Designing a minibinder against a bacterial thioredoxin domain-containing protein

Our target is a thioredoxin domain-containing protein from bacteria, with this sequence: MALTESTMMALQSAAPDFTLPSTDGGSVSLNDFSDAKGLAVFFICNHCPYVIHIAPALAKIAKEYQTKGIAFVAISSNDTEGYPADSFDMMKVEKEKQGYSFPYLWDEDQTVAKAYSAACTPDIYVFDADKKLAYRGQFDDTRPHRISSGNYDSDKTPATGKDLCEALDLIAEGKPVPENQVPSMGCNIKWKEGNQPDYFG

We start from this minibinder: GELAALLAKGAYQAYRNDEVQKLFLKFIKETLKKNPKVSAEELALRFTAEMEAKSGKPWTLKEFREHFKYAPLLAAVILKQLR

Backbone model:
């Protein structure tokens, strides 16, 4: 696993479009969220320790902020040939186990990840009501604690979502988010062979 | 060792791990070379037995069943990709 930081997409960028298969059936597109006060887009996967670390808090936070008009969507862009635990069928299992209240979408050809310049999991993008980027940064400052190769503890420093929630509060109120934002960090997105973007590395 | 500690955390967490996935992929690819018609269930059973061996101790029936719970689903996903 290579720890990778977000590329930090320029604030006020228009949300890149998507239309992707949902684990709930059918497809979900950006336009489905046109009425939301904010839209949080998460690049995640099933296997990354940094995603596993935040997943319970993400599930809880999403339910809370959906009541405040913030929509959530998660996108998995990892190569499923090398990482079958991240496959579409396994995404259905993960959504059920974590209780994700939002669509979990499959970016099979990785074009949506490239459109967002997404680099890691989790990689977090929150758009305001006009679908302009207001926040891209870390979930919080907690980290999974590495015990050994591939073995992490998340119980000693459980995720809180502090940085995300501060941004979401402001966006829900129609207020600007401060620009001093700390990059998200996680596992690199697992690009298909020959499909690595220019910013990979 | 380290793999044994990961396996002790439970099957779902173990089968999401990078190293376990790579081992399973390698195991399936090698088995398909010798038996192209092997079932997902047979692959899962044999791989679960290999993970038990790598854990450094025999598993109870309950432990074995827990690890076997996710292996057939993952094997089926891998076979669909390779076939």
């Amino acid at each position: 696993m290579a720890l990778t930081e977000s590329t930090m997409m320029a604030l006020q960028s228009a949300a890149p479009d998507f239309t992707l298969p949902s684990t709930d059936g059918g497809s979900v597109s950006l336009n489905d969220f046109s009425d939301a006060k904010g839209l949080a887009v998460f690049f995640i996967c099933n296997h990354c320790p940094y995603v596993i670390h935040i997943a319970p808090a993400l599930a809880k936070i999403a339910k809370e902020y959906q009541t405040k008009g913030i929509a959530f969507v998660a996108i998995s862009s990892n190569d499923t040939e090398g990482y079958p635990a991240d496959s579409f069928d396994m995404m259905k299992v993960e959504k059920e186990k974590q209780g994700y209240s939002f669509p979990y979408l499959w970016d099979e050809d990785q074009t949506v990840a490239k459109a967002y310049s997404a680099a890691c999991t989790p990689d977090i993008y929150v758009f305001d009501a006009d679908k302009k980027l207001a926040y891209r940064g870390q979930f919080d400052d907690t980290r999974p604690h590495r015990i050994s190769s591939g073995n992490y503890d998340s119980d000693k420093t459980p995720a809180t979502g502090k940085d995300l929630c501060e941004a979401l509060d402001l966006i829900a109120e129609g207020k600007p988010v401060p620009e001093n934002q700390v990059p998200s960090m996680g596992c690199n997105i697992k690009w298909k062979e020959g499909n690595q973007p220019d910013y990979f590395g | 060792g380290e793999l044994a500690a990961l396996l002790a955390k439970g099957a779902y967490q173990a089968y999401r791990n990078d190293e376990v996935q790579k081992l399973f992929l390698k195991f399936i690819k090698e088995t398909l070379k010798k038996n192209p018609k092997v079932s997902a269930e047979e692959l899962a059973l044999r791989f679960t037995a290999e993970m038990e061996a790598k854990s450094g101790k025999p598993w109870t029936l309950k432990e074995f069943r827990e690890h076997f719970k996710y292996a057939p689903l993952l094997a089926a996903v891998i076979l669909k990709q390779l076939r």

Every structure and binding outcome here comes from computational prediction, and none from measurement.

1. We begin by changing the binder's glutamine 81 to arginine, and the design ends up binding far worse in the prediction. The glutamine, in helix 5, hydrogen bonds to the backbone of target Thr80. With arginine, the binder cannot be placed reliably on the target, perhaps because a longer, charged side chain fits that spot poorly. The starting design remains our incumbent, the best so far.

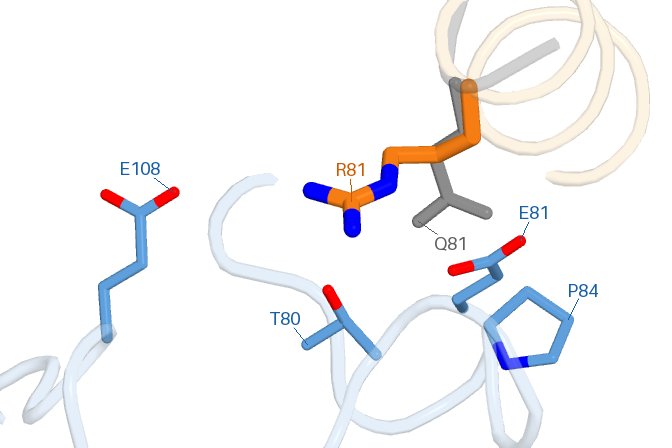
Glutamine 81 to arginine, with the old side chain gray, the new one orange, and target Thr80, Glu81, Pro84 and Glu108 blue. Throughout, dashed lines are the polar contacts of just the one model drawn; only those that persist from model to model count as bonds in the text.

2. Here is the call for glutamine 21 to leucine with leucine 73 to aspartate: predicted binding is sharply down. Binder Gln21, in helix 3, rests against target Tyr83, Pro84 and Ala85 and hydrogen bonds to the Ala85 backbone, which leucine's side chain cannot do. Binder Leu73, in helix 5, grazes target Met90 and Val93, greasy company for an aspartate. Either change could explain why no dependable complex emerges, and we keep neither.

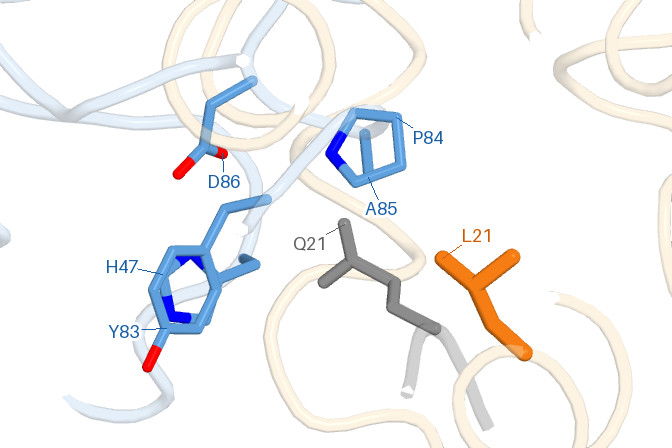
Glutamine 21 to leucine, laid onto the earlier design's pose, near target Tyr83, Pro84 and Ala85.

3. With leucine 25 to alanine, the binder's computed affinity falls steeply. This helix 3 leucine leans on target Pro84, whose ring offers a nonpolar surface. Alanine is probably too short to cover it, and the binder's position becomes uncertain. Leucine stays.

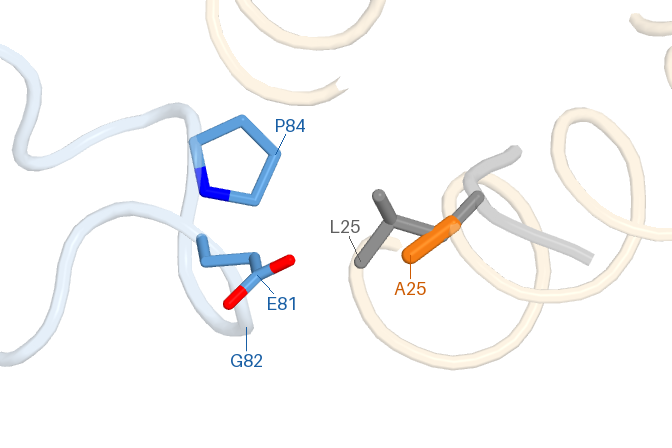
Leucine 25 to alanine, beside target Glu81, Gly82 and Pro84.

4. Once aspartate 18 to glutamate and leucine 23 to glutamate are introduced, both in helix 3, the modelled interaction strengthens. Binder Asp18 hydrogen bonds to target His47 and touches target Tyr83. The longer Glu18 lies against both rings, without that bond, while position 23 has no lasting target contact before or after. Elsewhere, binder Tyr12 gains packing with target Glu94, and binder Gln21 slips off target Pro84. We cannot divide the credit, and both changes enter the incumbent.

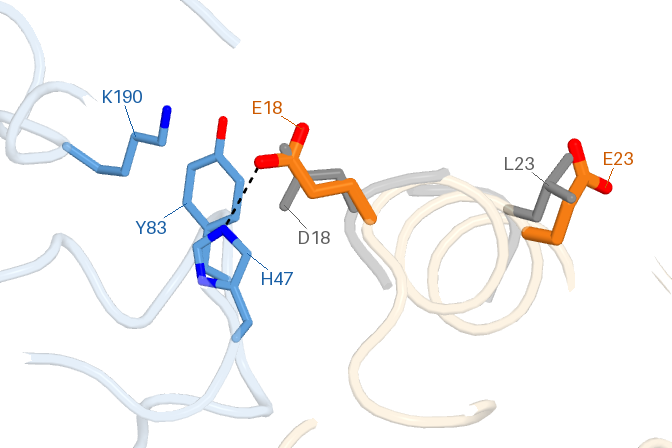
Aspartate 18 to glutamate and leucine 23 to glutamate, with target His47, Tyr83 and Lys190.

5. In the variant with tyrosine 12 to phenylalanine and leucine 25 to tyrosine, the binder's predicted hold is much weaker. Binder Tyr12, in helix 2, lies along target Val93, Glu94 and Lys97 and hydrogen bonds to Glu94. Phenylalanine lacks the hydroxyl for that bond, and a tyrosine at position 25 may crowd target Pro84. We get no trustworthy structure to check either idea against, and the incumbent stands.

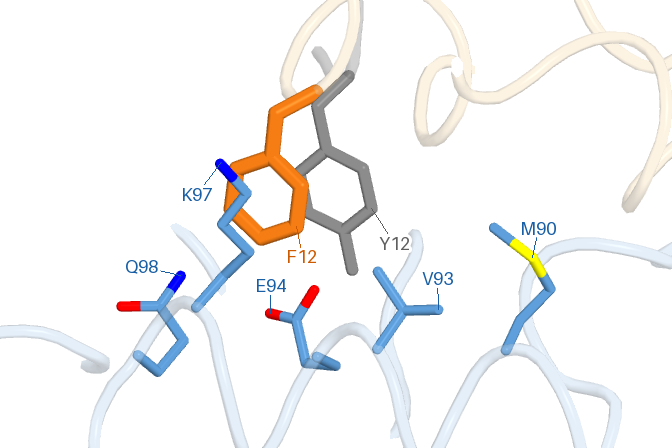
Tyrosine 12 to phenylalanine, facing target Val93, Glu94, Lys97 and Gln98.

6. As for glutamate 18 to serine with tyrosine 70 to glutamate, the binder is predicted to end up binding far worse. Serine probably cannot reach across target His47 and Tyr83 as Glu18 does. Binder Tyr70, in helix 5, only brushes target Val93 and Lys97, though trading its ring for a charge could also matter. The variant finds no clear docking position, and we drop it.

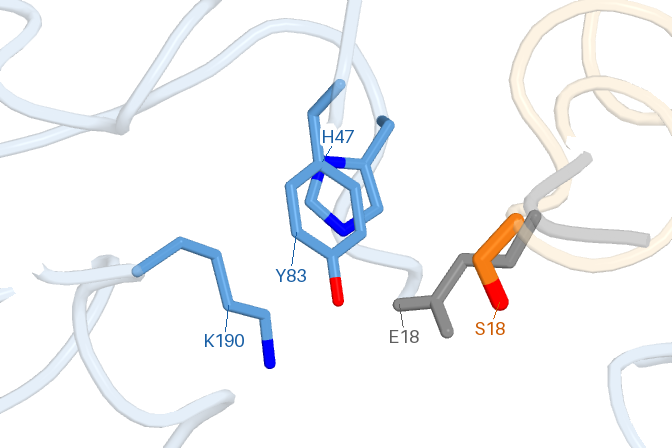
Glutamate 18 to serine, near target His47, Tyr83 and Lys190.

7. Here is the call for tyrosine 15 to leucine with glutamate 18 to tryptophan: computed binding is a long way down. Binder Tyr15, in helix 2, makes only glancing contact with target Ala85. Tryptophan removes a charge and adds bulk where Glu18 meets target His47 and Tyr83, which may be the trouble, but the new complex is too uncertain to read. Both changes are set aside.

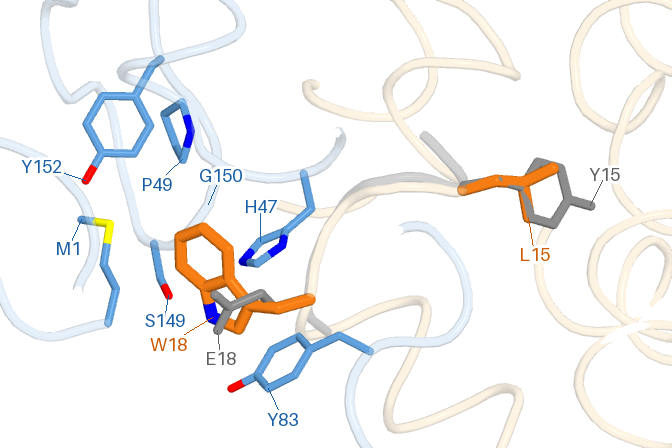
Glutamate 18 to tryptophan and tyrosine 15 to leucine, with target residues including His47, Pro49 and Tyr83.

8. With leucine 61 to lysine, the expected affinity rises. Neither side chain keeps up a contact with the target from this helix 5 position, yet binder Glu18 gains a salt bridge to target Lys190. The effect is presumably indirect, perhaps a small shift in how the binder sits. Lys61 joins the incumbent.

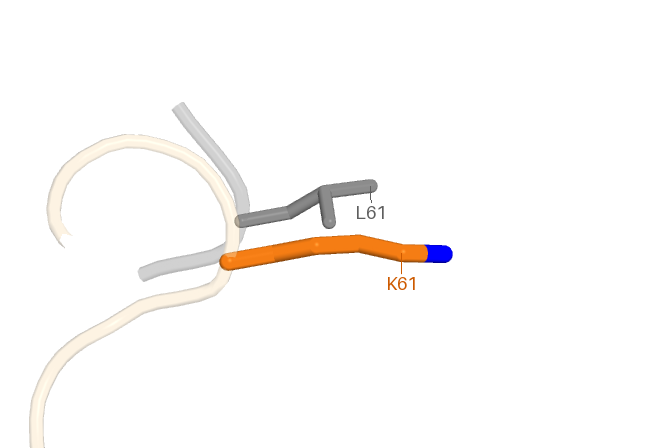
Leucine 61 to lysine, with no target residue close enough to draw.

9. Once leucine 25 to isoleucine is introduced, the predicted interaction strengthens. In the incumbent, Leu25 touches target Gly82 and Pro84, whereas isoleucine touches only Pro84. The contacts alone do not explain the gain, but given the alanine result, we may infer that nonpolar bulk is useful here and that isoleucine's shape fits better. We carry Ile25 forward.

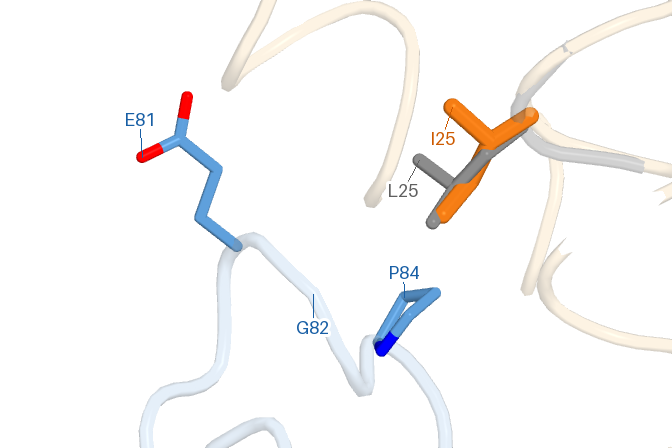
Leucine 25 to isoleucine, beside target Glu81, Gly82 and Pro84.

10. In the arginine 16 to asparagine variant, the binder's modelled hold is weaker. From helix 2, Arg16 lies against target Asn46, His47 and Ile52, hydrogen bonds to the Asn46 backbone and forms a salt bridge with target Glu94. The short, neutral asparagine keeps only the His47 contact, and binder Tyr12 leaves target Val93. Lost reach and charge are a plausible explanation, and the incumbent is unchanged.

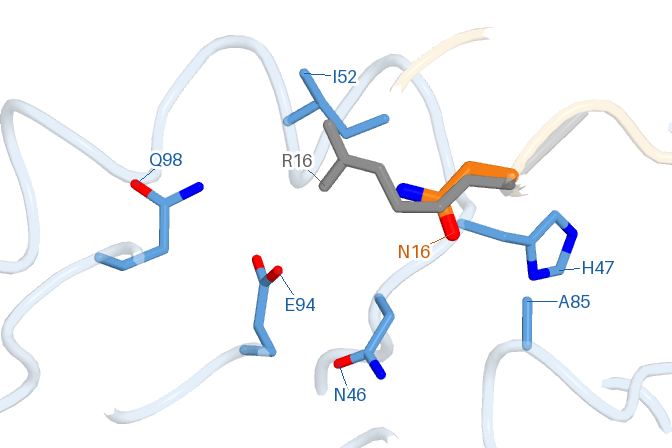
Arginine 16 to asparagine, among target Asn46, His47, Ile52 and Glu94.

11. As for glutamate 18 to glycine, predicted binding ends up far worse. In this incumbent, Glu18 hydrogen bonds to target His47, rests on His47 and Tyr83, and pairs its charge with target Lys190. Glycine loses all of that and may also loosen the helix. A new hydrogen bond from binder Tyr70 to target Lys97 apparently cannot compensate. This round isolates the importance of Glu18, which we keep.

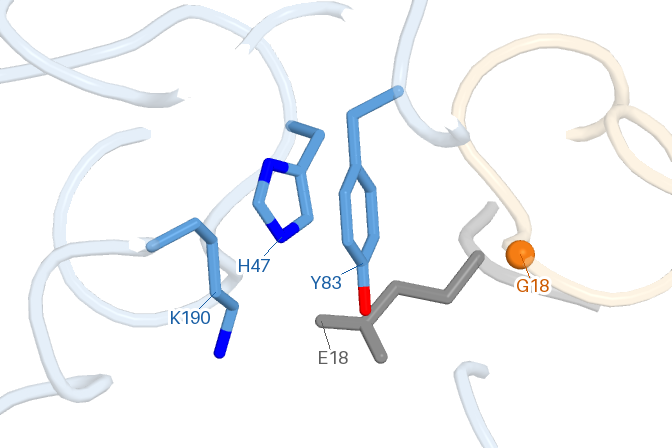
Glutamate 18 to glycine, near target His47, Tyr83 and Lys190.

12. Here is the call for glutamate 2 to serine with arginine 16 to asparagine: modelled binding is heavily down. Binder Glu2, in helix 1, sits against target Ser148, which the serine hardly reaches. Binder Asn16 keeps the backbone bond to target Asn46 and contact with His47, but loses target Ile52 and the Glu94 salt bridge. Binder Tyr12 again leaves target Val93. The drop exceeds that in round 10, suggesting that shortening residue 2 adds a cost. Neither change is kept.

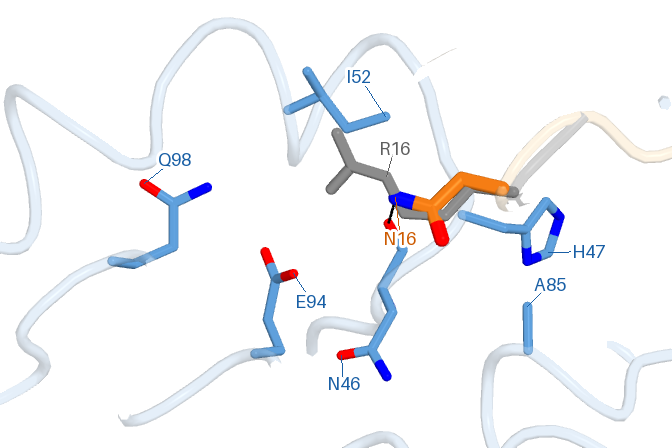
Arginine 16 to asparagine, shown with target Asn46, His47, Ile52 and Glu94.

13. With arginine 16 to asparagine and lysine 62 to glutamate, computed affinity falls sharply. Binder Asn16 again holds the target's Asn46 backbone and His47 while giving up Ile52 and Glu94. Position 62, in helix 5, has no stable target contact with either charge, and binder Leu73 actually gains contact with target Asp89 and Met90. The contacts do not account for so large a fall. The incumbent stays.

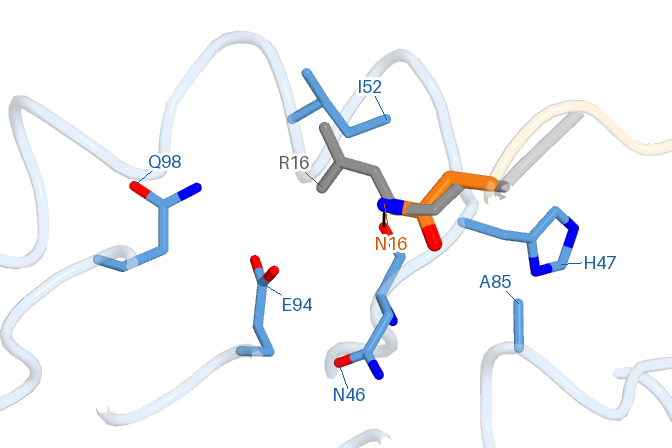
Arginine 16 to asparagine, near target Asn46, His47, Ile52 and Glu94.

14. Once glycine 10 to alanine is introduced, the interaction is expected to weaken. This loop glycine has no regular partner on the target, while alanine just skims target Gly150 and Asn151. Binder Lys9 loses its hydrogen bonds to target Asn151 and the Tyr152 backbone, and binder Glu2 leaves target Ser148, although binder Leu74 picks up target Ala85. The added methyl may nudge helix 1 away from these strands, so we retain glycine.

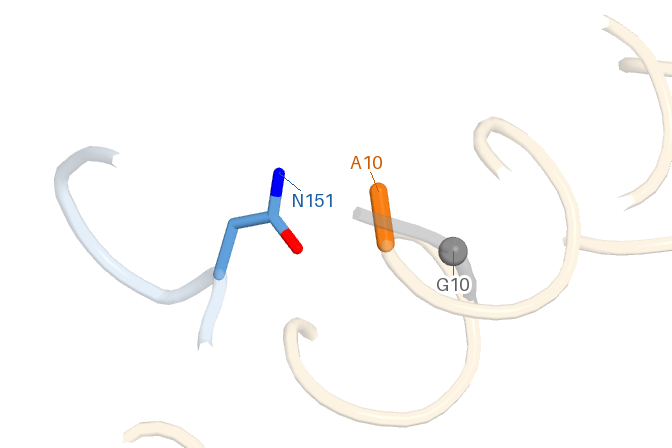
Glycine 10 to alanine, with the old binder laid onto the new pose, beside target Asn151.

15. In the asparagine 17 to proline variant, the binder's predicted hold is far weaker. Asn17, in the loop between helices 2 and 3, hydrogen bonds to the backbone of target Gly150. Proline touches that glycine but has no hydrogen bond to donate. Its rigid ring may also reshape the loop, since binder Glu2 loses target Ser148, binder Lys9 its bond to target Tyr152, and binder Tyr12 its contact with target Val93. Asparagine remains.

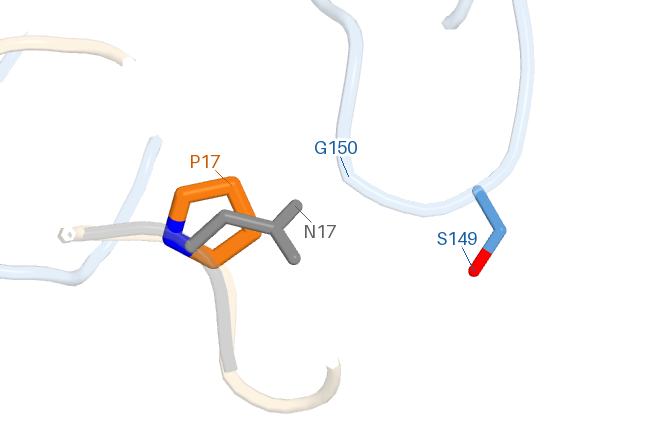
Asparagine 17 to proline, next to target Ser149 and Gly150.

16. As for arginine 16 to asparagine with proline 72 to alanine, the binder ends up binding far better in the prediction. Of arginine's partners, Asn16 keeps only target His47, and position 72 makes no persistent target contact either way. But binder Tyr12 trades target Val93 for Ile52 and gains a hydrogen bond to target Gln98, while binder Leu73 settles onto target Met90. Proline disrupts helical backbone bonding, so alanine may let helix 5 seat better. Comparison with round 10 shows that Ala72 makes the difference when Asn16 is present, although we never see Ala72 with the arginine. Both changes are kept.

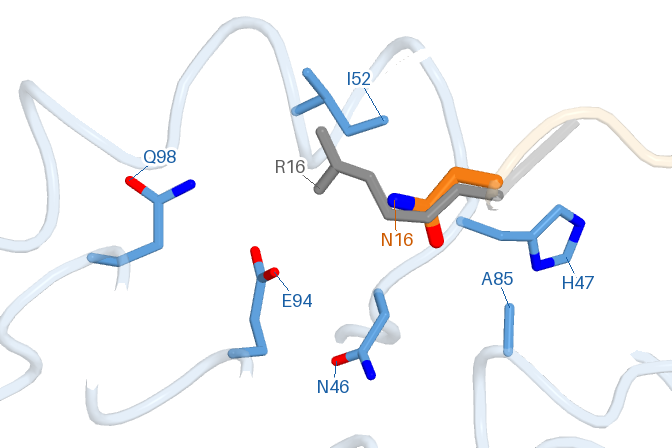
Arginine 16 to asparagine, with target His47, Ile52, Glu94 and Gln98.

That variant is our best design overall, predicted to bind far better than the start. It carries Asn16, Glu18, Glu23, Ile25, Lys61 and Ala72, and its sequence is: GELAALLAKGAYQAYNNEEVQKEFIKFIKETLKKNPKVSAEELALRFTAEMEAKSGKPWTKKEFREHFKYAALLAAVILKQLR

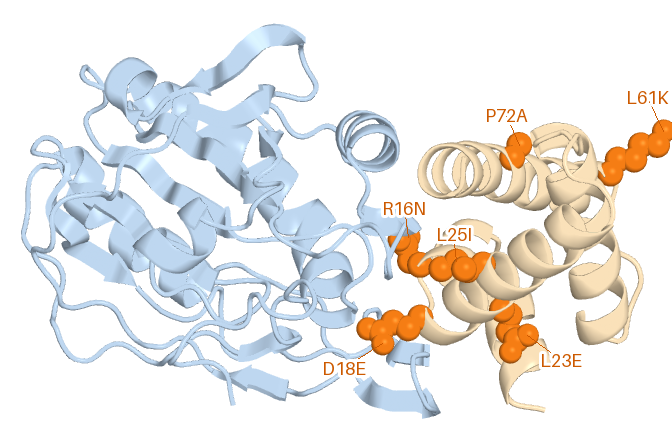
The whole final complex, with the target pale blue, the binder pale orange, and side chains that differ from the start as orange spheres.

So what does this target want? Around its Pro84, the predictions favor nonpolar cover from binder Ile25, Leu74, Val77 and Ile78, with isoleucine the best residue tried at position 25. Alongside, binder Gln21 and Gln81 hydrogen bond to the target backbone at Ala85 and Thr80. At binder position 18, they favor a glutamate that can reach target His47, Tyr83 and Lys190 together.

Along the target helix bearing Met90 and Glu94, the favored design uses both the ring and the hydroxyl of its Tyr12. It covers Met90 with binder Tyr70, Leu73 and Leu74, and pairs binder Lys80 with target Asp89. Near target Gly150 to Tyr152, the predictions favor hydrogen bond donors at binder positions 9 and 17, with glycine at 10.

They argue against trimming binder position 18 to glycine or 25 to alanine, against arginine at 81 or proline at 17, and against swapping Arg16 for asparagine while Pro72 remains. Finally, they favor Lys61 and, together with Asn16, Ala72, so positions with no lasting target contact deserve attention too.